Target: peptidyl-tRNA hydrolase, from Archaea.

Target sequence: MNSADDEIKFVVVVRKDLGMGVGKIAGQVGHACSTVVWENPDRVANWFKYGNQKKAILKVQSESELIEIIKKAQAYGIITTIIRDAGKTQIEPNTMTCCGFGPDYSTKLDRLTGHLKLL

Starting binder, a 94-residue minibinder and the first template: RLIILLLKDGKVDPYFFDLDELDILASNALADMIRNLQDKNKGEYDYRVAIISEREGDLLKADVDVFDQDTGRYLEGYEITARNDEEIIRKVLN

The predicted pose of the binder on its target:
Amino acid sequence: MNSADDEIKFVVVVRKDLGMGVGKIAGQVGHACSTVVWENPDRVANWFKYGNQKKAILKVQSESELIEIIKKAQAYGIITTIIRDAGKTQIEPNTMTCCGFGPDYSTKLDRLTGHLKLL
Amino acid sequence: RLIILLLKDGKVDPYFFDLDELDILASNALADMIRNLQDKNKGEYDYRVAIISEREGDLLKADVDVFDQDTGRYLEGYEITARNDEEIIRKVLN
Repeated sequence: MNSADDEIKFVVVVRKDLGMGVGKIAGQVGHACSTVVWENPDRVANWFKYGNQKKAILKVQSESELIEIIKKAQAYGIITTIIRDAGKTQIEPNTMTCCGFGPDYSTKLDRLTGHLKLL
Repeated sequence: RLIILLLKDGKVDPYFFDLDELDILASNALADMIRNLQDKNKGEYDYRVAIISEREGDLLKADVDVFDQDTGRYLEGYEITARNDEEIIRKVLN
């Protein structure tokens, strides 16, 4: 890692259109965080060591909006962590509820998600 | 469609990738390939340019984003329109 000017963060983008309650949102975001650490131990090391586990939680209003961000993220070389619900409540099984992006440089992530609002 | 250009002075090394929605939703394979291009070519190029295009009628609309090849930092971005991939690349290299 190189620049002290560019913080490392992890961005989670939540599908607000699904109408999930706050507890379910918290669980899904938690799932994104635990999954990225479990699946990418070497890549999260700098996020822990130099990034203080910085997180931003944002929202979109459709699946298509989220998919377009995912496509662009991968084209930039940014790891995506898609979280899907088991479908135990009012939403369809295997529904994408949120996606984690990074951890990566804030400047790079802001290019993808800087236009989105906080949850 | 994704085009990656590795640039140094007059040297251009292009790579072409599909942005297949199903593949992208299934894994991070594309992101890993992009990161491998960065790691494999450290010190050999100054810039990595990511060009994401889609057809809009008879033209392609392309988002162009420029990264420092060695650090991966985002440098700048802009949009262009073109008739085909050759024209996209030519406009980026201008």

All the structures and outcomes below are computed: each effect reflects how a structure prediction model rated the interface, and no experiment has confirmed any of them.

### Ile52Leu

Ile52Leu, predicted call: no difference. The template stayed as it was.

Ile52 sat on the binder's third strand, packed against the target's Lys72 and Ala75. Leu52 still packed on Lys72 but lost Ala75. The two side chains are equally greasy and nearly the same size, which probably explains why so little changed. This spot seemed to accept either branched aliphatic shape.

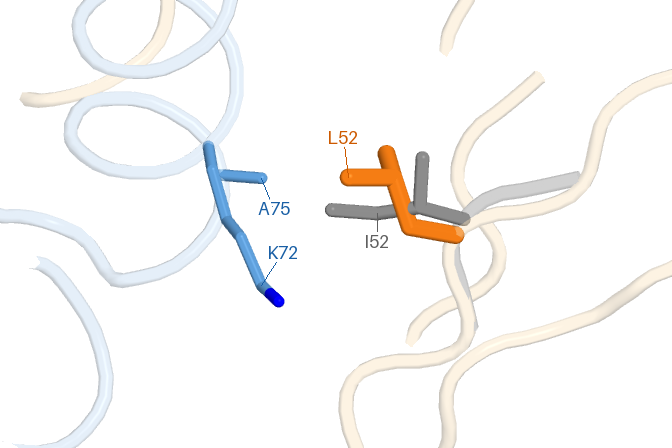
Close-up of Ile52Leu, with the old side chain in gray, the new one in orange and the target's Lys72 and Ala75 in blue. The close-ups each come from a single predicted structure, whose polar contacts are dashed; some don't hold up in repeat predictions, and the text doesn't count them.

### Leu19Lys/Ser27Arg/Arg48Trp

Of the template and the Leu19Lys/Ser27Arg/Arg48Trp variant, the better predicted binder was the template, by a wide margin. None of the three swaps was kept.

In the template, Leu19 (a loop residue) only grazed the target's Lys71 and Ala75. Ser27, in the loop between the two helices, gave a backbone hydrogen bond to Gln74. Arg48, on strand 3, used its side chain to hydrogen-bond the backbone of Tyr76, although it also sat near the like-charged Lys108. The variant had no dependable predicted placement on the target, so its new contacts can't be read. Two of the swaps added positive charge beside a lysine-rich surface, which may have hurt, but the trial can't say which swap did the damage.

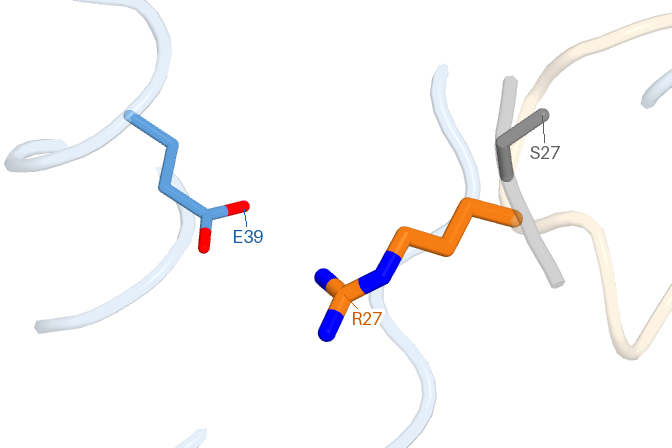
Close-up of Ser27Arg, with the target's Glu39 drawn.

### Leu7Ile/Leu22Glu/Asn36Asp

Taken together, Leu7Ile/Leu22Glu/Asn36Asp gave a variant predicted to bind the target more tightly than the template, a plain gain. All three swaps were carried forward into the new template.

None of these residues touched the target steadily, before or after. Position 7 is on strand 1, 22 on helix 1 and 36 on helix 2. The one listed change was a loss: Arg48 no longer hydrogen-bonded the backbone of Tyr76. So the contacts don't explain the gain. One possible reason is that two of the swaps added negative charge to a binder facing many target lysines and arginines, which could help at a distance. The trial doesn't separate the three.

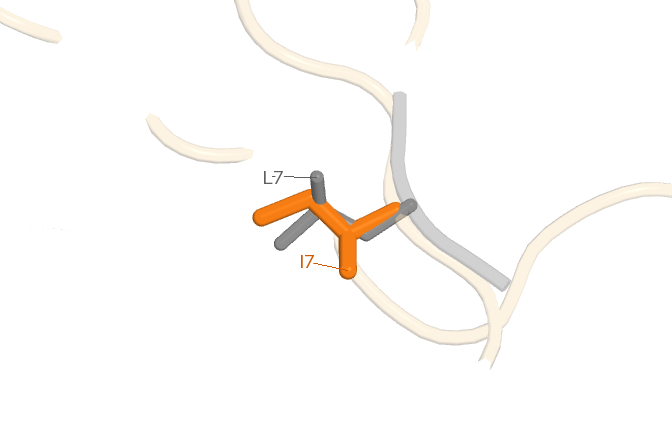
Close-up of Leu7Ile, with no target residue close enough to be drawn.

### Leu25Phe/Asp32Glu/Phe67Leu

For the binder carrying Leu25Phe/Asp32Glu/Phe67Leu, association with the target was predicted to be strongly disfavored relative to the template, which stayed in place.

Leu25, on helix 1, had filled a greasy patch made by the target's Ile67, Ile70 and Ile82. Phe25 kept Ile67 and Ile82 and reached Met96, but lost Ile70. On helix 2, Glu32 kept the salt bridge that Asp32 had made with Arg43. On strand 4, Phe67 had packed on Tyr76 and Lys108, while Leu67 held only Tyr76. Elsewhere, Glu21 lost its packing on Ile67, and Arg73 lost both its packing and its salt bridge with Asp6. Asp65 gained a salt bridge with Lys72. A larger ring at 25 may have fitted the isoleucine patch poorly, but the loss belongs to the set.

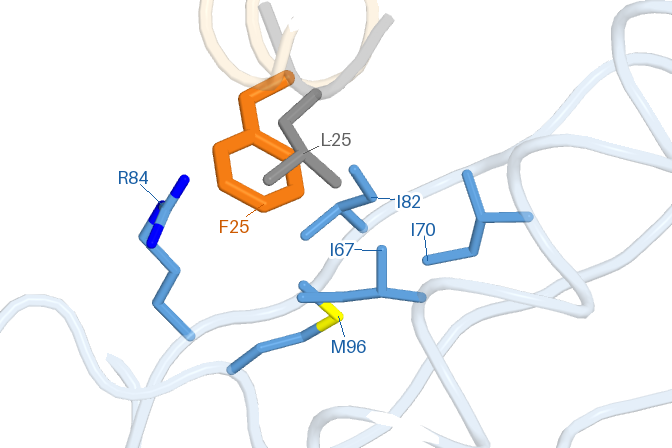
Close-up of Leu25Phe, with the target's Ile67, Ile70, Ile82, Arg84 and Met96 drawn.

### Leu2Tyr/Ile24Val/Leu25Ala

Leu2Tyr/Ile24Val/Leu25Ala, predicted call: far worse. The template was unchanged.

Tyr2, on strand 1, still packed on Ala75 as Leu2 had. Helix 1 fared differently. Ile24 had packed on Ile70, Lys71 and Gln74 and given Gln74 a backbone hydrogen bond; Val24 only brushed Gln74. Ala25 was left with faint contact where Leu25 had packed firmly. Glu21 also lost its packing and salt bridge with Lys71, and Asp32 lost its salt bridge with Arg43. New contacts from Ala31, Ile34 and Gly72 didn't make up for this. Both helix 1 swaps removed greasy bulk, a likely contributor to the loss.

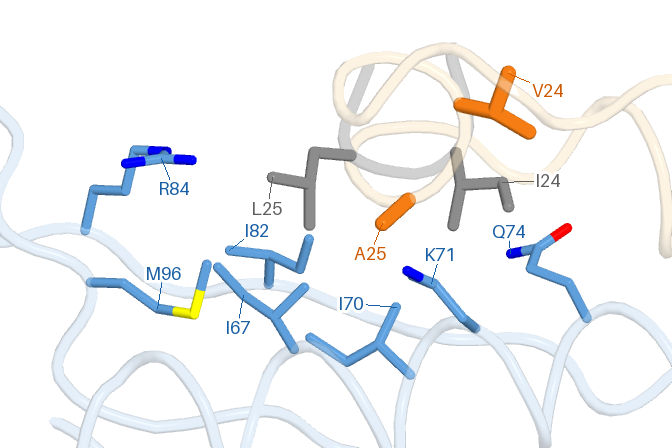
Close-up of Leu25Ala and Ile24Val, with the target's Ile67, Ile70, Lys71, Gln74, Ile82, Arg84 and Met96 drawn.

### Ile24Ala/Ala31Trp/Tyr74Glu

Of the template and the Ile24Ala/Ala31Trp/Tyr74Glu variant, the template was again the better predicted binder, by a large margin, and it was retained.

Ile24 did the helix 1 work just described. Ala31, on helix 2, nestled against Gln74 and Gly77. Tyr74, in a loop near the binder's far end, packed on Thr107 and Arg111 and hydrogen-bonded Arg111. The variant had no reliable predicted placement, so there were no new contacts to interpret. Trp is far bulkier than Ala, and crowding at 31 is a reasonable suspicion, though not one this trial isolates.

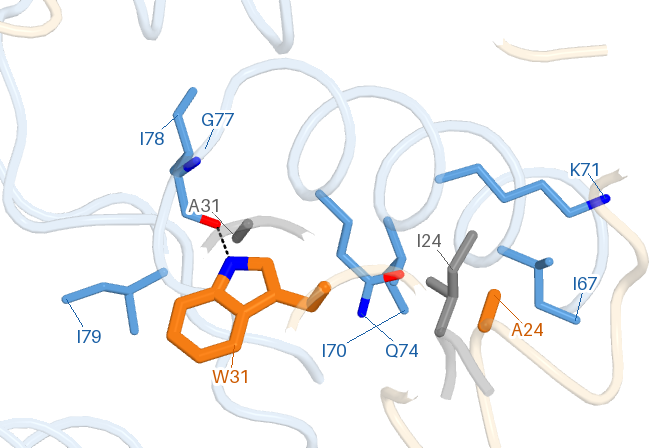
Close-up of Ala31Trp and Ile24Ala, with the target's Ile67, Ile70, Lys71, Gln74, Gly77, Ile78 and Ile79 drawn.

### Ile34Asn

Taken alone, the Ile34Asn variant was predicted to bind the target much less tightly than the template, so Ile34 stayed.

Ile34, on helix 2, packed on the target's Gly77. The Asn34 side chain hydrogen-bonded the backbone of Gln74 instead, and the packing was gone. Its neighbor Arg35 also lost its packing on Gly77 and its hydrogen bond to that residue's backbone. With only one swap, the effect can be pinned to this position: a polar side chain was probably a poor trade for a greasy one here, even with a new hydrogen bond.

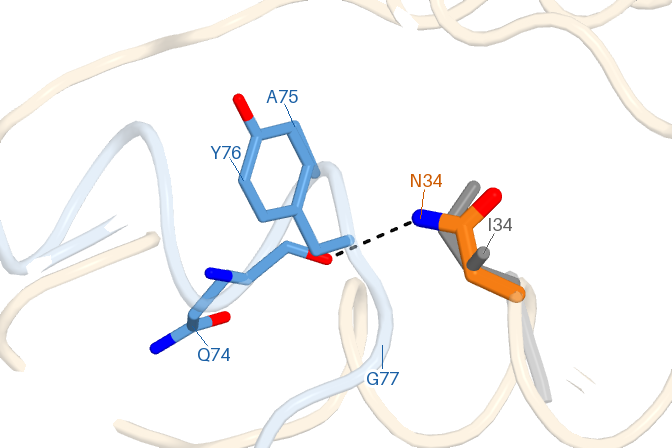
Close-up of Ile34Asn, with the target's Gln74, Ala75, Tyr76 and Gly77 drawn.

### Arg35Trp/Asp65Ile/Gly72Thr

For the binder carrying Arg35Trp/Asp65Ile/Gly72Thr, predicted association with the target was on par with the template. The swaps were not carried forward.

Arg35, on helix 2, had a salt bridge with Asp104 and contacts with Gly77, but also sat near the like-charged Arg43 and Lys108. Trp35 packed on Arg43 instead. On strand 4, Asp65 gave up a hydrogen bond to Tyr76 and a salt bridge with Arg111, while Ile65 packed on both residues. In the loop, Thr72 gained hydrogen bonds to Lys108, one of them from its backbone. Tyr74 lost its hydrogen bond to Arg111, while Ile34, Arg48 and Ile52 each picked up a contact. Packing and new hydrogen bonds seem to have roughly offset the lost charge pairs.

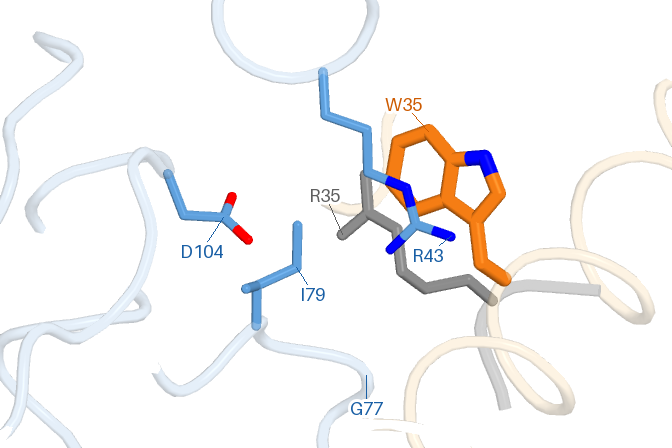
Close-up of Arg35Trp, with the target's Arg43, Gly77, Ile79 and Asp104 drawn.

### Ala31Leu/Phe67Tyr/Tyr74Lys

Ala31Leu/Phe67Tyr/Tyr74Lys, predicted call: far worse. The template held.

The three template residues covered separate spots: Ala31 against Gln74 and Gly77, Phe67 against Tyr76 and Lys108, and Tyr74 against Thr107 and Arg111. The variant wasn't placed dependably, so nothing can be said about how the new side chains sat. Lys74 would have brought a positive charge toward Arg111, an unfavorable pairing, but Leu31 or Tyr67 could equally have been responsible.

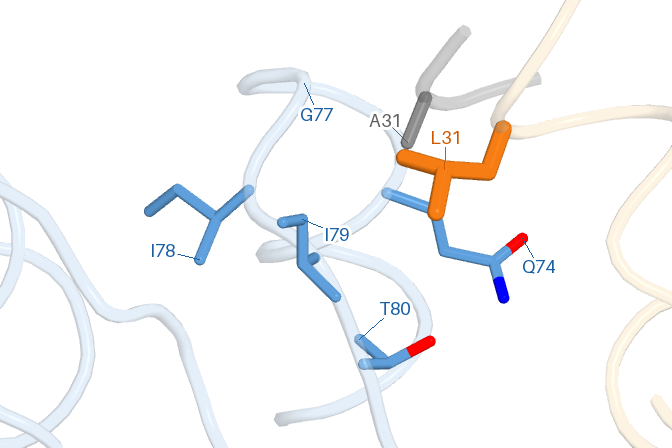
Close-up of Ala31Leu, with the target's Gln74, Gly77, Ile78, Ile79 and Thr80 drawn.

### Ile34Val/Ala50Val/Phe67Tyr

Of the template and the Ile34Val/Ala50Val/Phe67Tyr variant, the template was the better predicted binder, by a plain margin. It carried on unchanged.

Val34 packed on both Ala75 and Gly77, so that contact looked sound. Ala50, on strand 3, had only grazed Ala75, whereas Val50 packed on Tyr76. The visible weakness was at 67, where Tyr67 only skimmed Tyr76 and Arg111 after Phe67 had packed on Tyr76 and Lys108. Asp65 also lost its packing on Tyr76, and Arg73 lost Asp6. The added hydroxyl on Tyr67 may have suited this packed spot less well than plain Phe, though the swaps weren't tested separately.

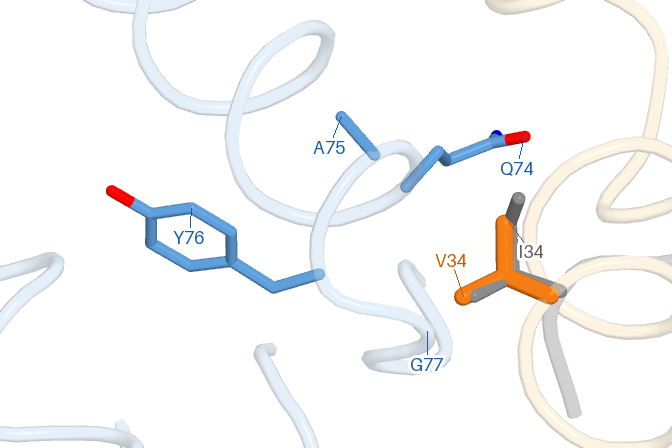
Close-up of Ile34Val, with the target's Gln74, Ala75, Tyr76 and Gly77 drawn.

### Arg1Met

Taken alone, the Arg1Met variant was predicted to bind the target more tightly than the template, a plain gain. Met1 was carried forward, joining Ile7, Glu22 and Asp36 in the new template.

Residue 1 starts strand 1 and had no steady contact with the target as either Arg or Met. No other contact change stood out, so the contacts leave the gain unexplained. Removing a positive charge from a binder that faces a largely basic surface is one possible reason.

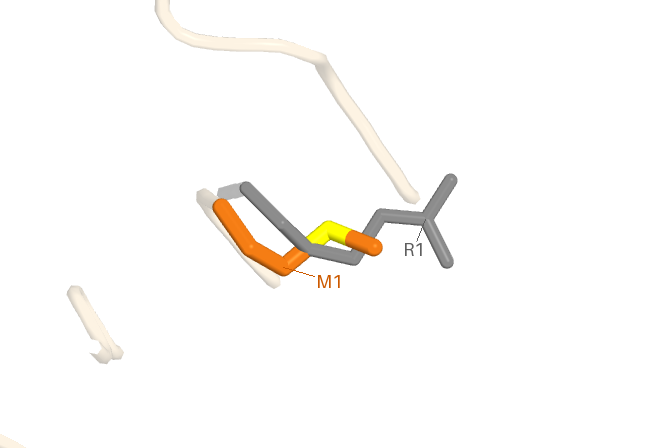
Close-up of Arg1Met, with no target residue close enough to be drawn.

### Glu21Trp/Leu30Lys/Ala31Thr

For the binder carrying Glu21Trp/Leu30Lys/Ala31Thr, predicted association with the target was strongly disfavored relative to the template, which was kept.

Glu21, on helix 1, had packed on Ile67 and Lys71 and formed a salt bridge with Lys71. Trp21 barely met either residue. On helix 2, Lys30 kept Leu30's packing on Gln74 and added a backbone hydrogen bond to it. Thr31 actually gained contacts, packing on Gln74, Gly77, Ile78 and Ile79, with a side-chain hydrogen bond to the backbone of Ile78. Leu25 lost Ile70. Losing the negative charge opposite Lys71 is the clearest candidate cause, but it came with two other swaps.

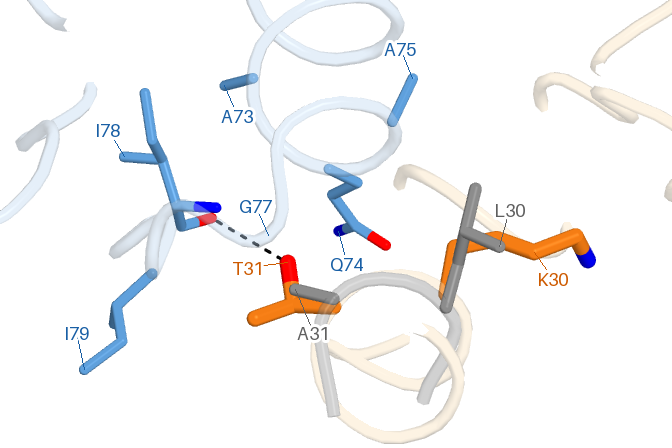
Close-up of Ala31Thr and Leu30Lys, with the target's Ala73, Gln74, Ala75, Gly77, Ile78 and Ile79 drawn.

### Ile34His

Ile34His, predicted call: worse. Ile34 stayed in the template.

On paper His34 did more than Ile34. Its side chain hydrogen-bonded the backbone of Ala75 and Gly77 and packed on Ala75, Tyr76 and Gly77, and Ala31 gained packing on Ile79. The contact list therefore doesn't account for the drop. As with Asn at this position, a polar side chain had replaced a greasy one, and the cost of burying it may have outweighed the new hydrogen bonds.

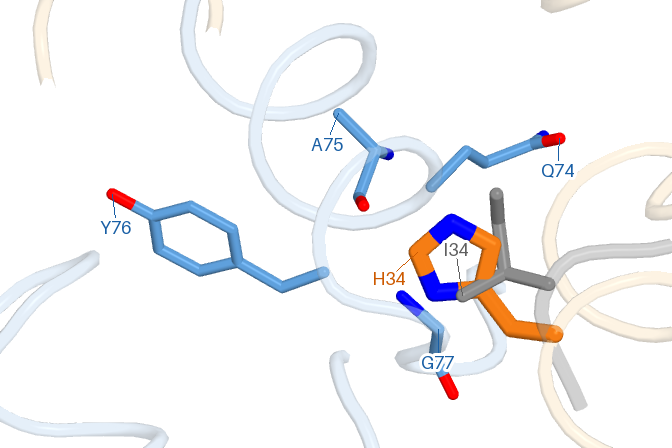
Close-up of Ile34His, with the target's Gln74, Ala75, Tyr76 and Gly77 drawn.

### Ser27His/Arg48Ile/Thr71Asp

Of the template and the Ser27His/Arg48Ile/Thr71Asp variant, the template was the better predicted binder by far, and it remained.

Ser27 supplied its backbone hydrogen bond to Gln74, Arg48 sat near the like-charged Lys108, and Thr71, a loop residue, packed on the target's Met1. The variant had no trustworthy predicted placement. Removing the positive charge at 48 might have been expected to relieve repulsion from Lys108, yet no benefit showed in this combination. Which swap mattered most is unknown.

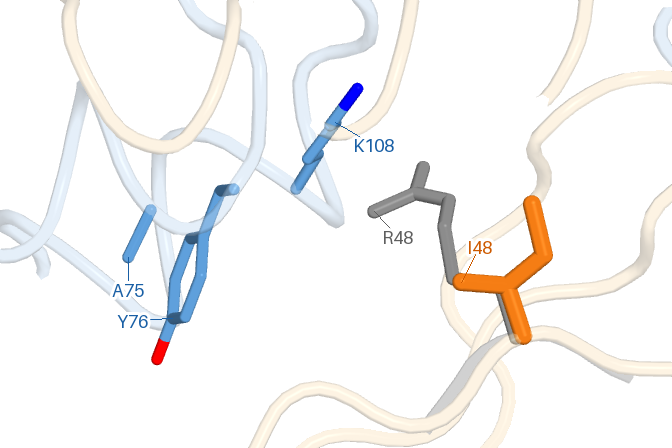
Close-up of Arg48Ile, the variant laid onto the earlier design's pose, with the target's Ala75, Tyr76 and Lys108 drawn.

### Ile24Leu/Ala31Gly/Phe67Leu

Taken together, Ile24Leu/Ala31Gly/Phe67Leu gave a variant predicted to bind the target far less tightly than the template. Nothing was carried forward.

Leu24 kept its packing on Lys71 and Gln74 and its backbone hydrogen bond, but lost Ile70. Gly31 only brushed Gln74 and Gly77. Leu67 held Lys108 but not Tyr76. Nearby, Leu25 let go of Ile70 and Ile82, and Asn28 let go of Ile79. New contacts from Arg35, Asp39 and Arg48 didn't compensate. Gly has no side chain to pack with and Leu lacks Phe's ring, so lost packing is the likely theme, shared among the swaps.

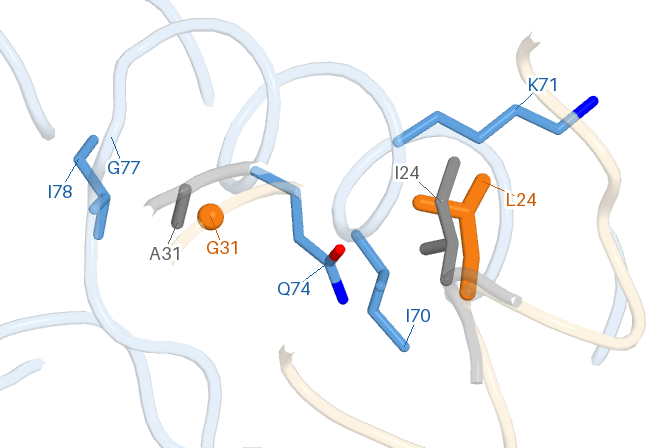
Close-up of Ile24Leu and Ala31Gly, with the target's Ile70, Lys71, Gln74, Gly77 and Ile78 drawn.

### Ser27Asn/Asn28Thr/Ile52Tyr

For the binder carrying Ser27Asn/Asn28Thr/Ile52Tyr, predicted association with the target was strongly disfavored relative to the template, which stood.

Asn27 lost the backbone hydrogen bond to Gln74. Asn28, at the start of helix 2, had packed on Ile79 and hydrogen-bonded Thr80, including its backbone; Thr28 only skimmed Gln74 and Thr80. Tyr52 left Lys72 and Ala75 for faint contact with Glu68 and Lys71. Ile34 gained Ala75. Three sets of contacts weakened at once, which fits the size of the drop but doesn't rank the swaps.

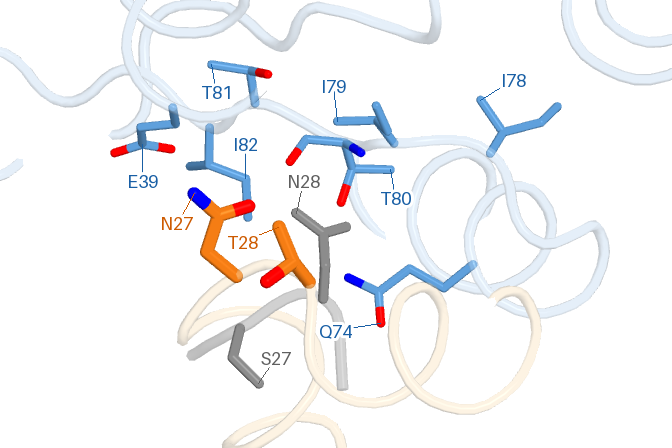
Close-up of Asn28Thr and Ser27Asn, with the target's Glu39, Gln74, Ile78, Ile79, Thr80, Thr81 and Ile82 drawn.

### Where it ended up

The overall best was the starting binder plus Arg1Met, Leu7Ile, Leu22Glu and Asn36Asp, predicted to be far better than the start.

Final sequence: MLIILLIKDGKVDPYFFDLDEEDILASNALADMIRDLQDKNKGEYDYRVAIISEREGDLLKADVDVFDQDTGRYLEGYEITARNDEEIIRKVLN

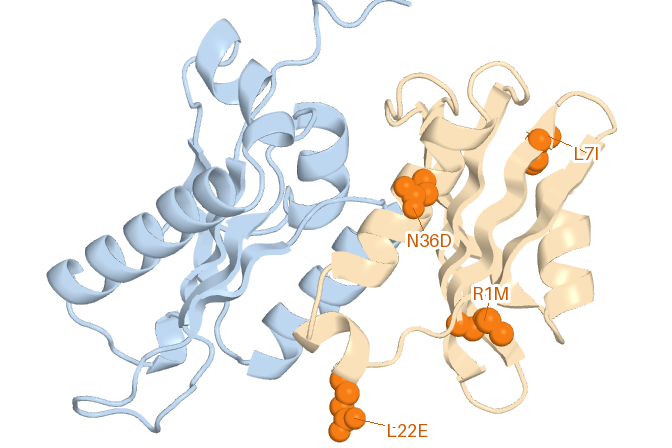
The whole final complex, with the target in pale blue, the binder in pale orange and the side chains that differ from the start as orange spheres.

### What this target wants from a binder

The predictions favored a greasy helical face against the target's Ile67, Ile70 and Ile82, and against the stretch from Gln74 to Ile79. Position 34 gave the clearest lesson: Asn and His each lowered the prediction on their own, so keep Ile there. Val made good contacts but was only tried in a losing set. Keep Ile24 and Leu25 too, since every set that changed either one fell far behind. Ala31 belongs with them: Gly, Thr, Leu and Trp all appeared in badly losing sets, though never alone.

Around that core, the predictions favored Glu21 facing Lys71, Ser27 and Asn28 bonding to Gln74 and Thr80, and aromatic Phe67 and Tyr74 near Tyr76, Lys108 and Arg111. These also rest on combined swaps. Position 52 tolerated Leu, while Tyr there came in a losing set. Positions 35, 65 and 72 looked flexible when changed together.

Both gains came from residues that don't touch the target, and both left the binder more negative. Given the basic surface, that is a reasonable trend to test, not a proven rule. What to avoid: polar swaps at 34, trimming or reshaping the helix 1 contacts, and extra positive charge near the target's lysines and arginines.